# Design review: a minibinder against a DUF3828 domain-containing protein

The target is a DUF3828 domain-containing protein from Flavobacteriales.

Target sequence: MKTIKILLALNFIFFFSSAAPKEKKSETNYNTKEITFDKSELAKKWLIKSIENFFKQNEEFPEMSTITTKVYNDYKIDAMNIDMGTDGSLTMQQFNKKWKKKYDVKYAGYDGFLISAQDSGKVIVAKCELLSSKNNVYVFHVIIKDLTYKGTYTRDIKVIESGKSFLIDDVKELN

Starting binder: MSYFIRRLEAAVSKERIAKRSTERLERLLERLERMLRKGRLSEETRNMIEDGREYVREVLRRRAA

A model of the two together, with the target as the first chain:
């Protein structure tokens, strides 16, 4: 077809295909290849937003459990409590024995969630690169920066689909 | 106050330190020293950890005498 651009004037008509239907697009359906392609992009956008909001000083995302799977939440709580001497705390040996079949425990990190610091300021995601996408599981190589306390944190983060949204299922602390 | 900070405050309370076994205190001491070496800490958090470490050391010294 002289195609849309030419028809714009002469060809069929208007081919108003041009006007097609923003409405139909908006209503038709959103299960196109682009939606499938966008799952990794949706996961990336969700992850960046979740990380940056987690460290805001409002209470929008105050709890790790709201953005992690229950299993990862339990794993990370155990990691942060190693040798604290409180009820339910594990030794390092007990922690490794409990979790080694499910996580690569040498990357657990013990000093905070997402960043290995007890205090945080303005946190941004400086890089978020998709490493793999398989079976509704997305792994990202992520660089997180704290601009206030000047920390740089390199993480490989596993994200899974959960309902209409996502959850973090692993954070490997590479530094 | 984050979950981690609340747990840290509980771990270094003088009352709780005094009641812990020597073995648990030795592990706690190692953990506190790791935080001081590795962490990016506010002055307030660093002071809390240092005060806790010093009290753990005092208790351990008294038990060794």
């Amino acid at each position: 077809m002289k195609t849309i651009k030419i028809l714009l004037a002469l060809n069929f008509i208007f081919f108003f295909s041009s006007a097609a239907p923003k409405e139909k697009k908006s209503e038709t359906n959103y299960n196109t290849k682009e939606i499938t392609f966008d799952k990794s992009e949706l996961a990336k956008k969700w992850l960046i937003k979740s990380i940056e909001n987690f460290f805001k000083q409002n209470e929008e995302f105050p709890e790790m459990s709201t953005i992690t799977t229950k299993v990862y939440n339990d794993y990370k709580i155990d990691a942060m409590n190693i040798d604290m001497g409180t009820d339910g705390s594990l030794t390092m040996q007990q922690f490794n024995k409990k979790w080694k079949k499910k996580y690569d425990v040498k990357y657990a990190g013990y000093d905070g969630f997402l960043i290995s610091a007890q205090d945080s300021g303005k946190v941004i995601v400086a890089k978020c690169e998709l490493l793999s996408s398989k079976n509704n599981v997305y792994v990202f190589h992520v660089i997180i920066k704290d601009l206030t306390y000047k920390g740089t944190y390199t993480r490989d983060i596993k994200v899974i689909e959960s309902g209409k949204s996502f959850l973090i299922d692993d954070v490997k602390e590479l530094n | 106050m984050s979950y981690f900070i609340r747990r840290l405050e509980a771990a270094v309370s003088k009352e709780r330190i005094a009641k812990r076994s020597t073995e648990r205190l030795e592990r706690l001491l190692e953990r506190l020293e790791r935080m001081l070496r590795k962490g990016r800490l506010s002055e307030e958090t660093r002071n809390m950890i240092e005060d806790g470490r010093e009290y753990v050391r005092e208790v351990l010294r008294r038990r060794a005498a």

All structures and edit effects described here are computed predictions, not measurements.

## Around target Met84 and Gly85

The first variant makes the binder edits Ala11→Pro and Leu28→Gly, replacing helical residues that both rest against target Met84. The modelled interaction gets weaker, so the starting design stays the incumbent. No reliable placement on the target emerges. Proline and glycine both tend to destabilize helices, and glycine also removes a nonpolar side chain, so either edit could be responsible.

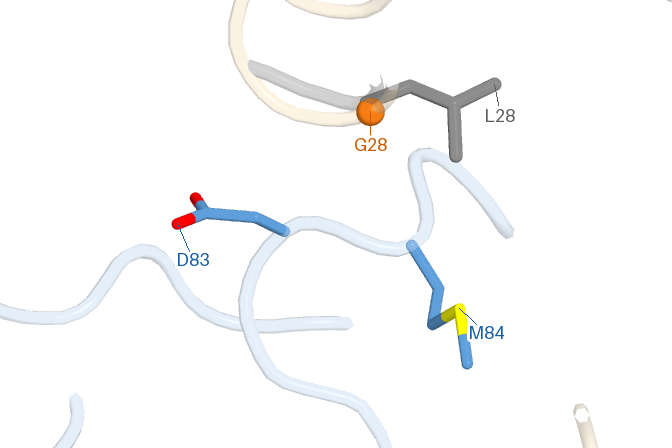
Leu28→Gly is shown near target Asp83 and Met84, with the variant laid onto the earlier design's pose, the old side chain gray, the new residue orange and target residues blue. These views use one predicted model apiece and draw its polar contacts as dashes; only those that persist from model to model count as bonds in the text.

Next come Arg7→Ile and Glu43→Asn. Arg7, in the binder's first helix, hydrogen-bonds to target Asn81 and Thr86, while Glu43 has no lasting partner on the target. The modelled interaction becomes much stronger, and this variant is the new incumbent. Ile7 lies against target Met80, Asn81 and Met84, whereas Asn43 still makes no stable contact. Covering the methionines with a nonpolar side chain probably outweighs the lost hydrogen bonds, including that from binder Tyr3 to target Asn81, though neither edit is tested alone.

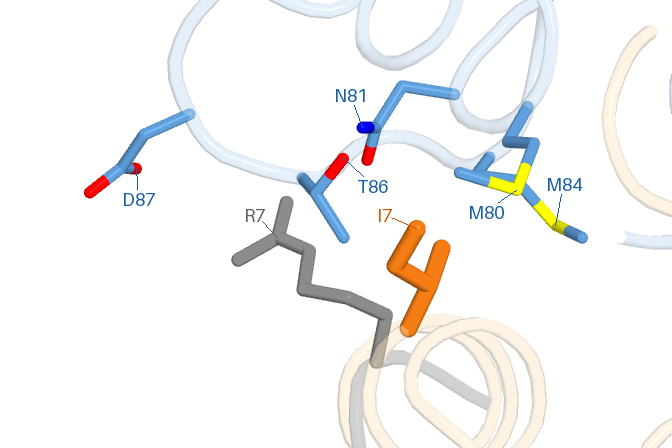
Arg7→Ile is shown with target Met80, Asn81, Met84 and Thr86.

Arg20→Asn changes a binder loop residue that leans on target Gly85 and hydrogen-bonds to its backbone. This single edit greatly strengthens the modelled interaction and is carried forward. Asn20 keeps the backbone bond, and binder Arg16 now touches target Thr86. A shorter, neutral donor may let the neighboring surfaces settle together, although the contact changes are small for so large a gain.

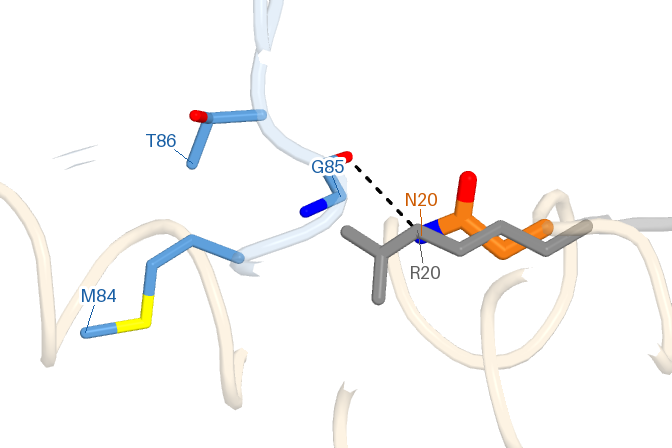
Arg20→Asn appears beside target Met84, Gly85 and Thr86.

## The surface from target Met80 to Asp111

One variant combines Phe4→Asn, Ala10→Asn and Arg31→His. Phe4 covers target Met80, Met84, Asp111, Gly112 and Gln118, and Ala10 grazes target Thr86. Arg31, in the third helix, hydrogen-bonds to the target backbone at Met80, Ile82 and Tyr110, lies along Met84 and forms a salt bridge with Asp111. The result is a far weaker modelled interaction. Asn4 bonds to target Asp111 and Gln118 but leaves the methionines, Asn10 meets target Thr86, and His31 retains only target Met84. Loss of the arginine's polar network is a likely cause, and reduced nonpolar cover may add to it.

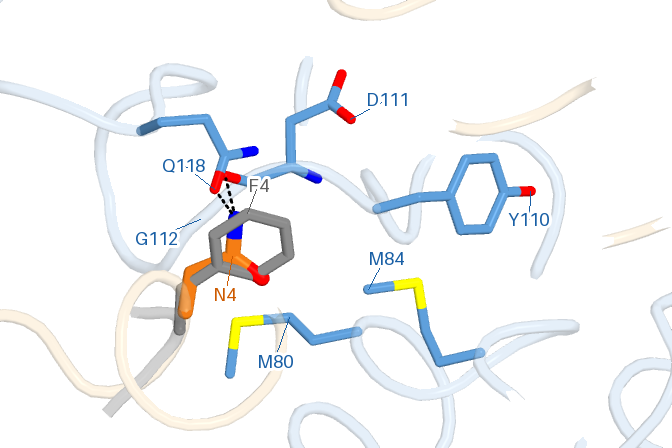
Phe4→Asn is drawn among target Met80, Met84, Asp111, Gly112 and Gln118.

Arg24→Asn with Arg31→Tyr replaces the same networked arginine, along with one that only brushes target Gly85, Thr86 and Ser89. The modelled interaction weakens sharply. Asn24 touches target Gly85 and bonds to Asp87, but Tyr31 contacts only target Met84. An aromatic ring can supply packing, yet it apparently cannot stand in for arginine's charge and spread of hydrogen-bond donors.

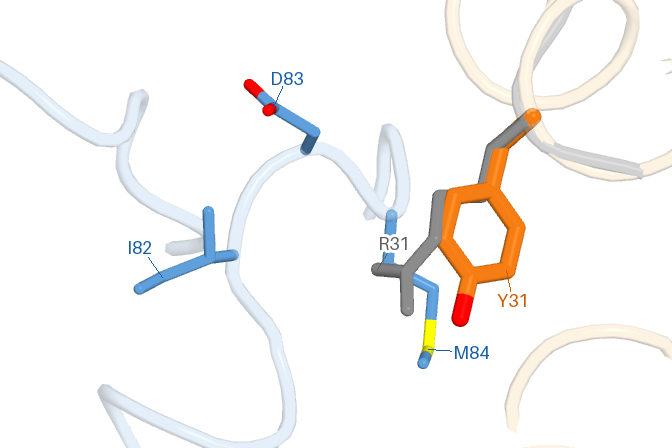
Arg31→Tyr is shown by target Ile82, Asp83 and Met84, with the old binder laid onto the new pose.

Another variant brings Ile7→Tyr, Arg16→Tyr and Thr45→Tyr. Ile7 sits on target Met80, Asn81 and Met84, Arg16 touches target Thr86 and pairs with Asp87, and Thr45 hydrogen-bonds to target Asp119. Together the edits leave the modelled interaction much weaker. Tyr7 keeps only target Asn81, Tyr16 keeps only target Thr86, and Tyr45 has no stable partner. Each position gives up a chemically well-matched contact, so the cost may be shared.

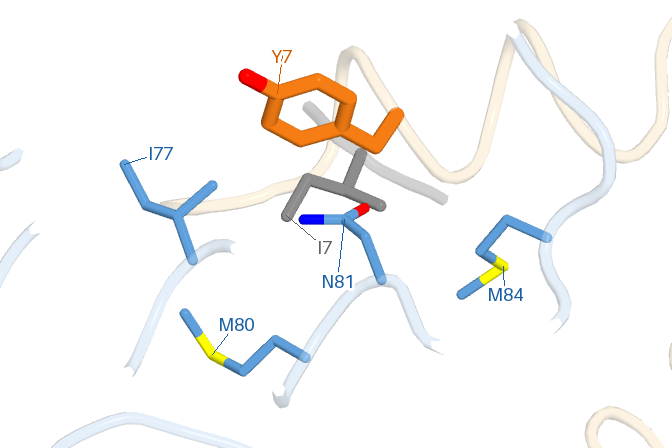
Ile7→Tyr is shown with target Ile77, Met80, Asn81 and Met84.

Arg24→Asn, Arg31→Ala and Ser42→Pro alter the peripheral arginine, the arginine bonded to the target backbone, and a loop serine that hydrogen-bonds to target Asp119 through both backbone and side chain. The modelled interaction is far weaker, with a pose too uncertain for contacts to be read. Alanine cannot reproduce the arginine network, and proline has neither serine's hydroxyl nor its backbone NH, so separate anchors plausibly fail together.

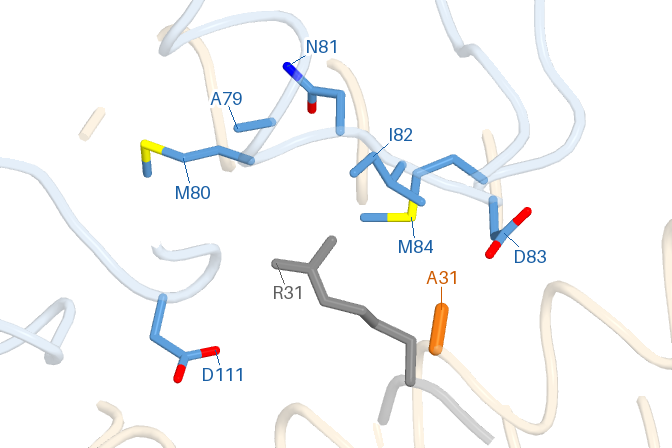
Arg31→Ala is shown against target Ala79 through Met84 and Asp111.

The next edits are Tyr3→Leu, Phe4→Met and Arg24→Glu. Tyr3 touches target Ile77 and Met80, Phe4 spans the target from Met80 and Met84 to Asp111 and Gln118, and Arg24 skims the target's Gly85 loop. The modelled interaction gets stronger, making this the incumbent. Leu3 rests on target Met80, Met4 on target Met80, Asp111 and Gln118, and Glu24 scarcely reaches target Asp83. Elsewhere, binder Ser2 bonds to the backbone of target Gln118, binder Leu8 reaches target Met84, and binder Arg27 forms a salt bridge with target Asp83. Slimmer side chains may let the first helix seat better, but no single edit can be credited.

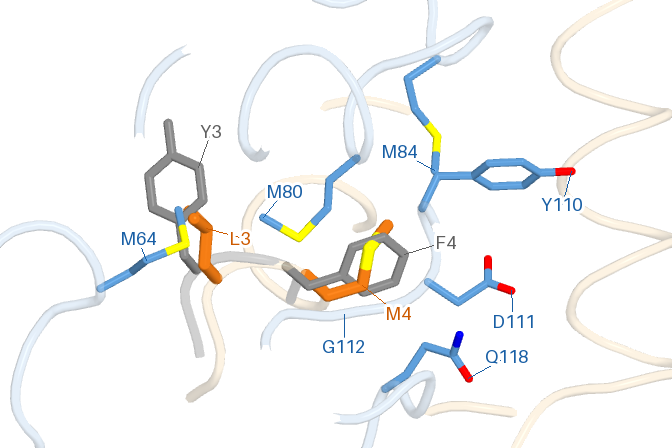
Phe4→Met and Tyr3→Leu appear with target Met64, Met80, Met84, Asp111 and Gln118.

Ile7→Arg and Leu28→Met both change residues touching target Met84, with Ile7 also covering target Met80 and Asn81. This pair makes the modelled interaction much weaker. Arg7 lies against target Ile77 instead, and Met28 only grazes target Asp83 and Met84. New contacts, such as binder Leu3 with target Met64 and binder Arg6 with target Phe61, suggest that the first helix shifts. A poor fit for charge at position 7 would agree with the earlier gain on removing it, though Met28 may contribute.

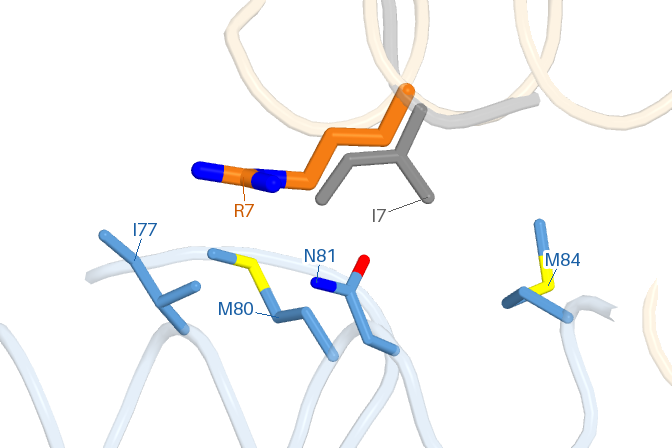
Ile7→Arg is drawn with target Ile77, Met80, Asn81 and Met84.

Met4→Lys puts a positive charge where the methionine touches target Met80, Asp111 and Gln118. The modelled interaction is essentially unchanged, and the incumbent keeps Met4. Lys4 still lies against target Met80 and Asp111 and bonds to the target backbone at Met80 and Tyr110. Meanwhile, binder Arg31 loses its bond to target Met80 and its salt bridge, and binder Leu8 leaves target Met84. Lysine seems to take over part of the arginine's role without adding to it.

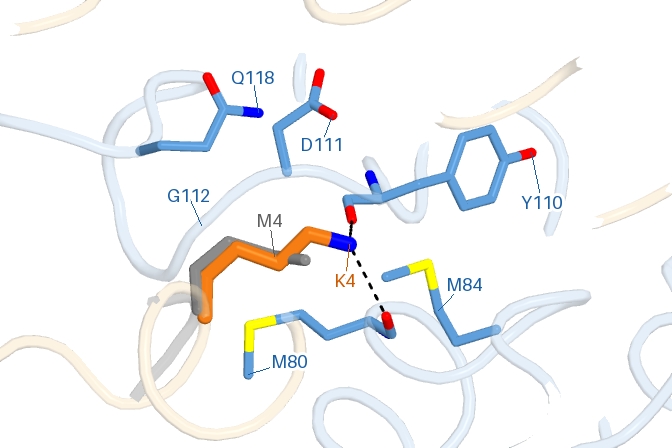
Met4→Lys is shown near target Met80, Tyr110, Asp111 and Gln118.

## Binder position 7 and the approach to target Gln118

Ile7→Phe is combined with Gly39→Ile and Arg40→Gln. Ile7 occupies the target's methionine patch, and Gly39 brushes target Gln118. Arg40 touches target Ala117 and bonds to the target backbone at Asp119 and Lys150. A weaker modelled interaction follows. Phe7 trades target Met84 for Ile77, Ile39 meets target Asp111 and Gln118, and Gln40 gains hydrogen bonds, including to target Asp146 and Tyr153. Binder Leu3 and Arg31, however, lose their packing against target Met80 and Met84, respectively. Added bulk at position 7 or 39 may disturb the central fit.

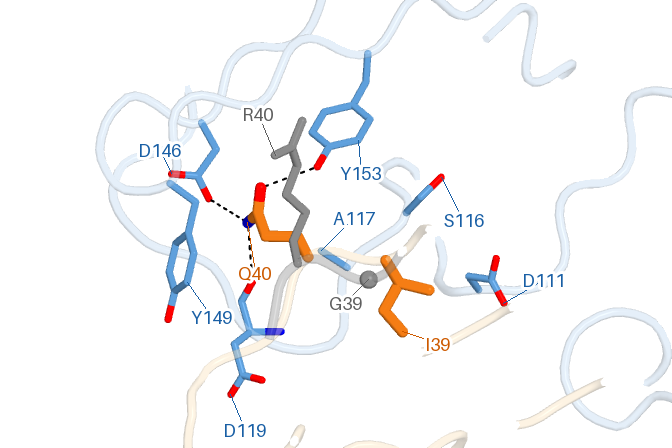
Arg40→Gln and Gly39→Ile are shown with target Asp111, Ala117, Asp119, Asp146, Tyr149 and Tyr153.

Met4→Phe, Ile7→Met and Val12→Leu all fall in the first helix, where Met4 and Ile7 share target Met80 and Val12 has no regular target contact. Here the modelled interaction weakens. Phe4 adds target Met84, Met7 exchanges that residue for target Ile77, Leu12 stays unengaged, and binder Ser2 loses its bond to target Gln118. Bulkier or longer side chains may spoil the seating of the helix, though their effects cannot be separated.

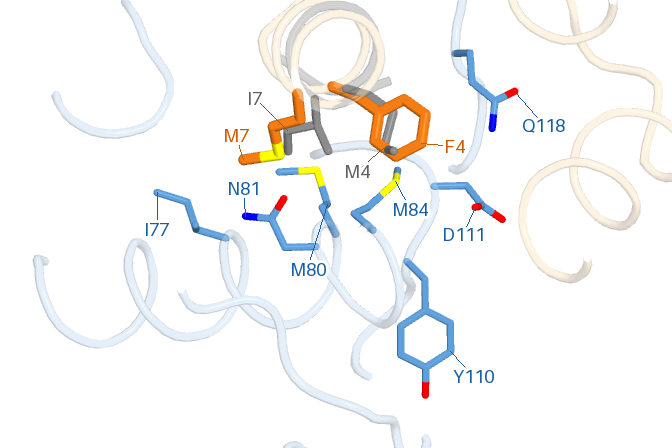
Met4→Phe and Ile7→Met appear beside target Ile77, Met80, Asn81, Met84, Asp111 and Gln118.

Ile7→Leu and Leu41→Lys change the residue on target Met80, Asn81 and Met84 and a loop residue on target Gln118. The modelled interaction holds about level, so neither edit is kept. Lys41 still meets target Gln118, probably through its hydrocarbon stem. Leu7 retains target Met80 and Asn81 but not Met84, which suggests that losing this contact is not enough to explain the other position 7 results. A compact aliphatic shape may matter more.

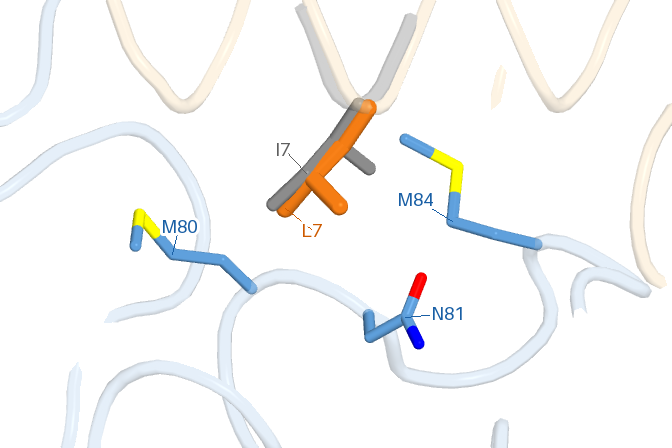
Ile7→Leu is shown with target Met80, Asn81 and Met84.

Arg34→Lys edits a third-helix residue with no persistent target contact. There is no appreciable change in the modelled interaction, and the incumbent stands. Lys34 is equally unengaged and carries the same charge, so the interface probably registers little difference.

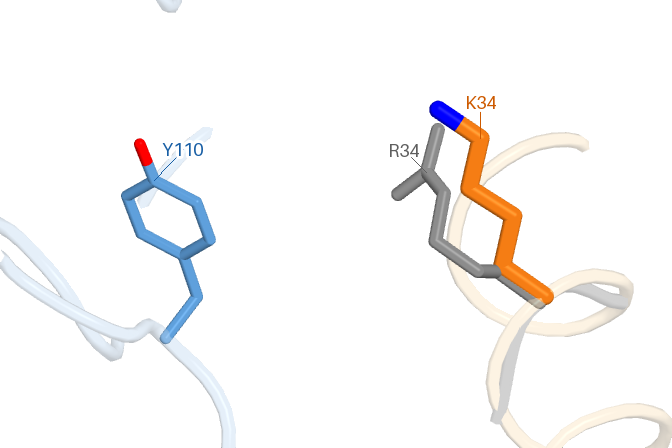
Arg34→Lys is drawn with target Tyr110.

Arg40→Gln now comes alone, replacing the residue that contacts target Ala117, Asp119 and Lys150. The modelled strength stays about the same, and Arg40 is retained. Gln40 touches target Ala117 and Tyr149 and bonds to target Gln118, Asp119, Asp146 and Tyr153. These polar contacts may merely replace bonds to water. The result also points toward Phe7 or Ile39 as the trouble in the earlier combination.

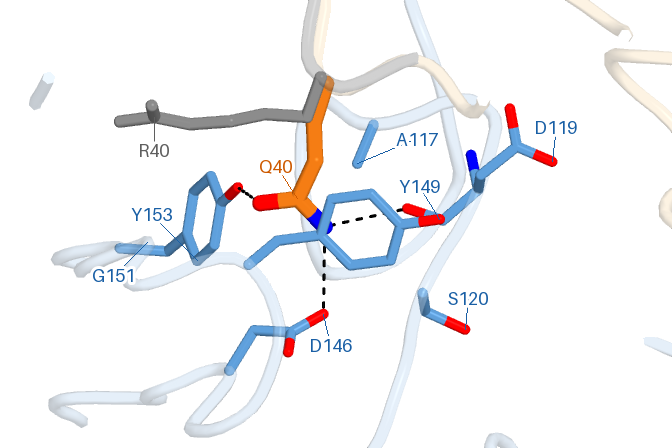
Arg40→Gln appears among target Ala117, Asp119, Asp146, Tyr149 and Tyr153.

Arg40→Asn places a shorter amide at the same site beside target Ala117, Asp119 and Lys150. The modelled interaction is comparable to that of the incumbent, which remains. Asn40 only skims target Tyr149, binder Leu41 leaves target Gln118, and binder Lys38 gains a salt bridge with target Asp111. Since richer and poorer contacts fare alike, the side chain at position 40 appears to contribute little.

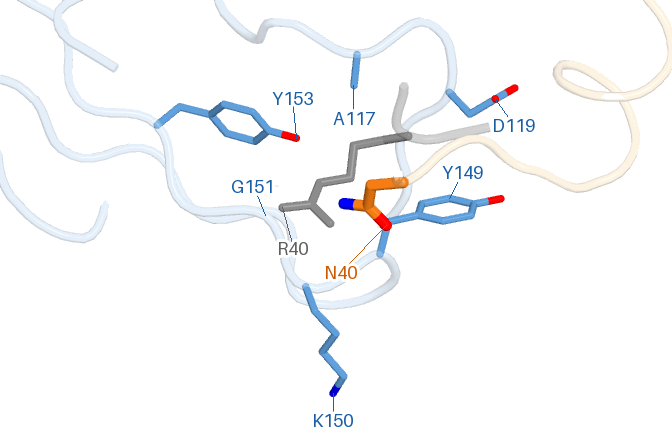
Arg40→Asn is shown near target Ala117, Asp119, Tyr149 and Lys150.

## Binder position 28 and target Met84

Leu28→Val shortens a third-helix side chain resting on target Met84. This leaves the modelled interaction much as it was, and the incumbent keeps leucine. Val28 still reaches the methionine, so a smaller aliphatic group seems sufficient.

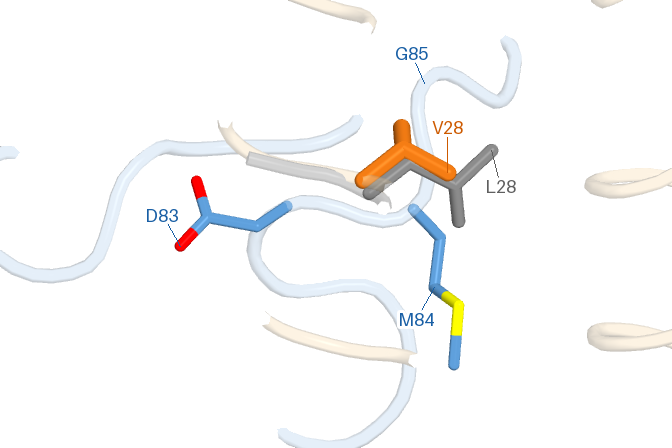
Leu28→Val is drawn beside target Asp83, Met84 and Gly85.

Lys19→Tyr and Leu28→Trp replace a lysine that grazes target Asp87 and the leucine on target Met84. The modelled interaction becomes far weaker. Tyr19 has no stable contact, and Trp28 still touches the methionine, but binder Arg27, Arg40 and Ser42 lose packing against target Thr91, Ala117 and Asp119, respectively. The large ring may push the binder out of position, although an effect of Tyr19 cannot be excluded.

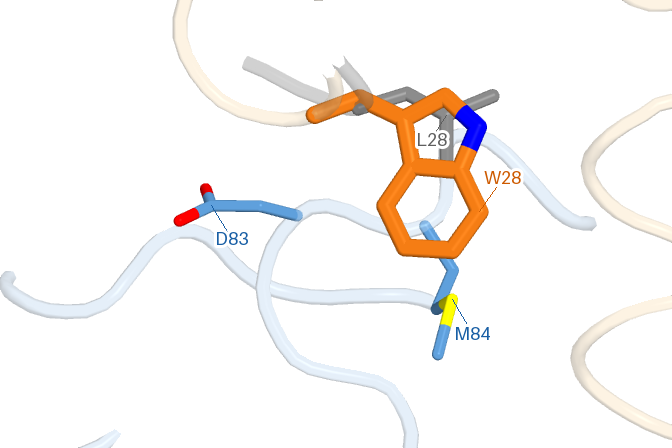
Leu28→Trp is shown with target Asp83 and Met84.

Leu28→Asp exchanges the leucine on target Met84 for an acid of similar shape. On its own, it greatly weakens the modelled interaction, and no dependable pose is found. A carboxylate is probably costly to bury against methionine and close to target Asp83, and aspartate is also a poor helix former.

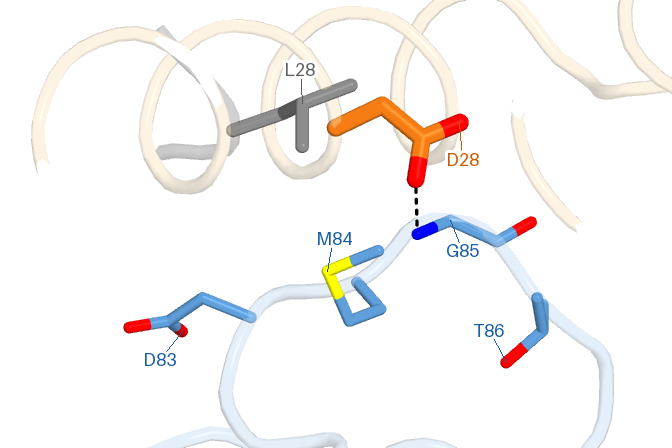
Leu28→Asp appears with target Asp83, Met84, Gly85 and Thr86.

## The whole interface

The best design is the incumbent carrying Tyr3→Leu, Phe4→Met, Arg7→Ile, Arg20→Asn, Arg24→Glu and Glu43→Asn. Its modelled interaction is far stronger than that of the starting design, and its interface is predicted with confidence.

Final binder: MSLMIRILEAAVSKERIAKNSTEELERLLERLERMLRKGRLSNETRNMIEDGREYVREVLRRRAA

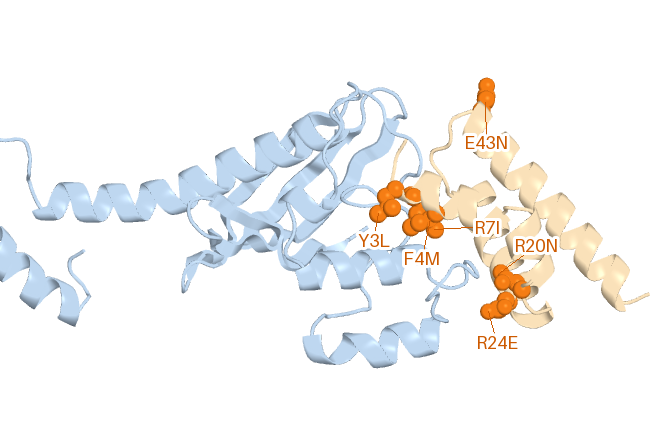
The final complex is shown with the target pale blue, the binder pale orange and the side chains that differ from the start as orange spheres.

The predictions favor compact nonpolar cover for target Met80 and Met84: isoleucine or leucine at binder position 7 and leucine or valine at 28, supported by Leu3, Met4, Leu8 and Ala11. Lysine is also tolerated at position 4. Beside that patch, they favor binder Arg31 reaching the target backbone and Asp111. Every variant replacing it is predicted to be far weaker, although each carries other edits too. At binder position 20 they prefer asparagine to arginine for bonding to target Gly85. Binder Ser42 and Thr45 hold target Asp119 with small hydroxyl side chains and seem worth keeping, though neither is tested alone.

Binder positions 34, 40 and 41 accept the substitutions tried without predicted benefit, even when hydrogen bonds are added. The predictions argue most directly against an acid at position 28. On the less certain evidence of combined edits, they also disfavor charged, aromatic or long side chains at 7, tryptophan or methionine at 28, and proline or glycine within the contacting helices.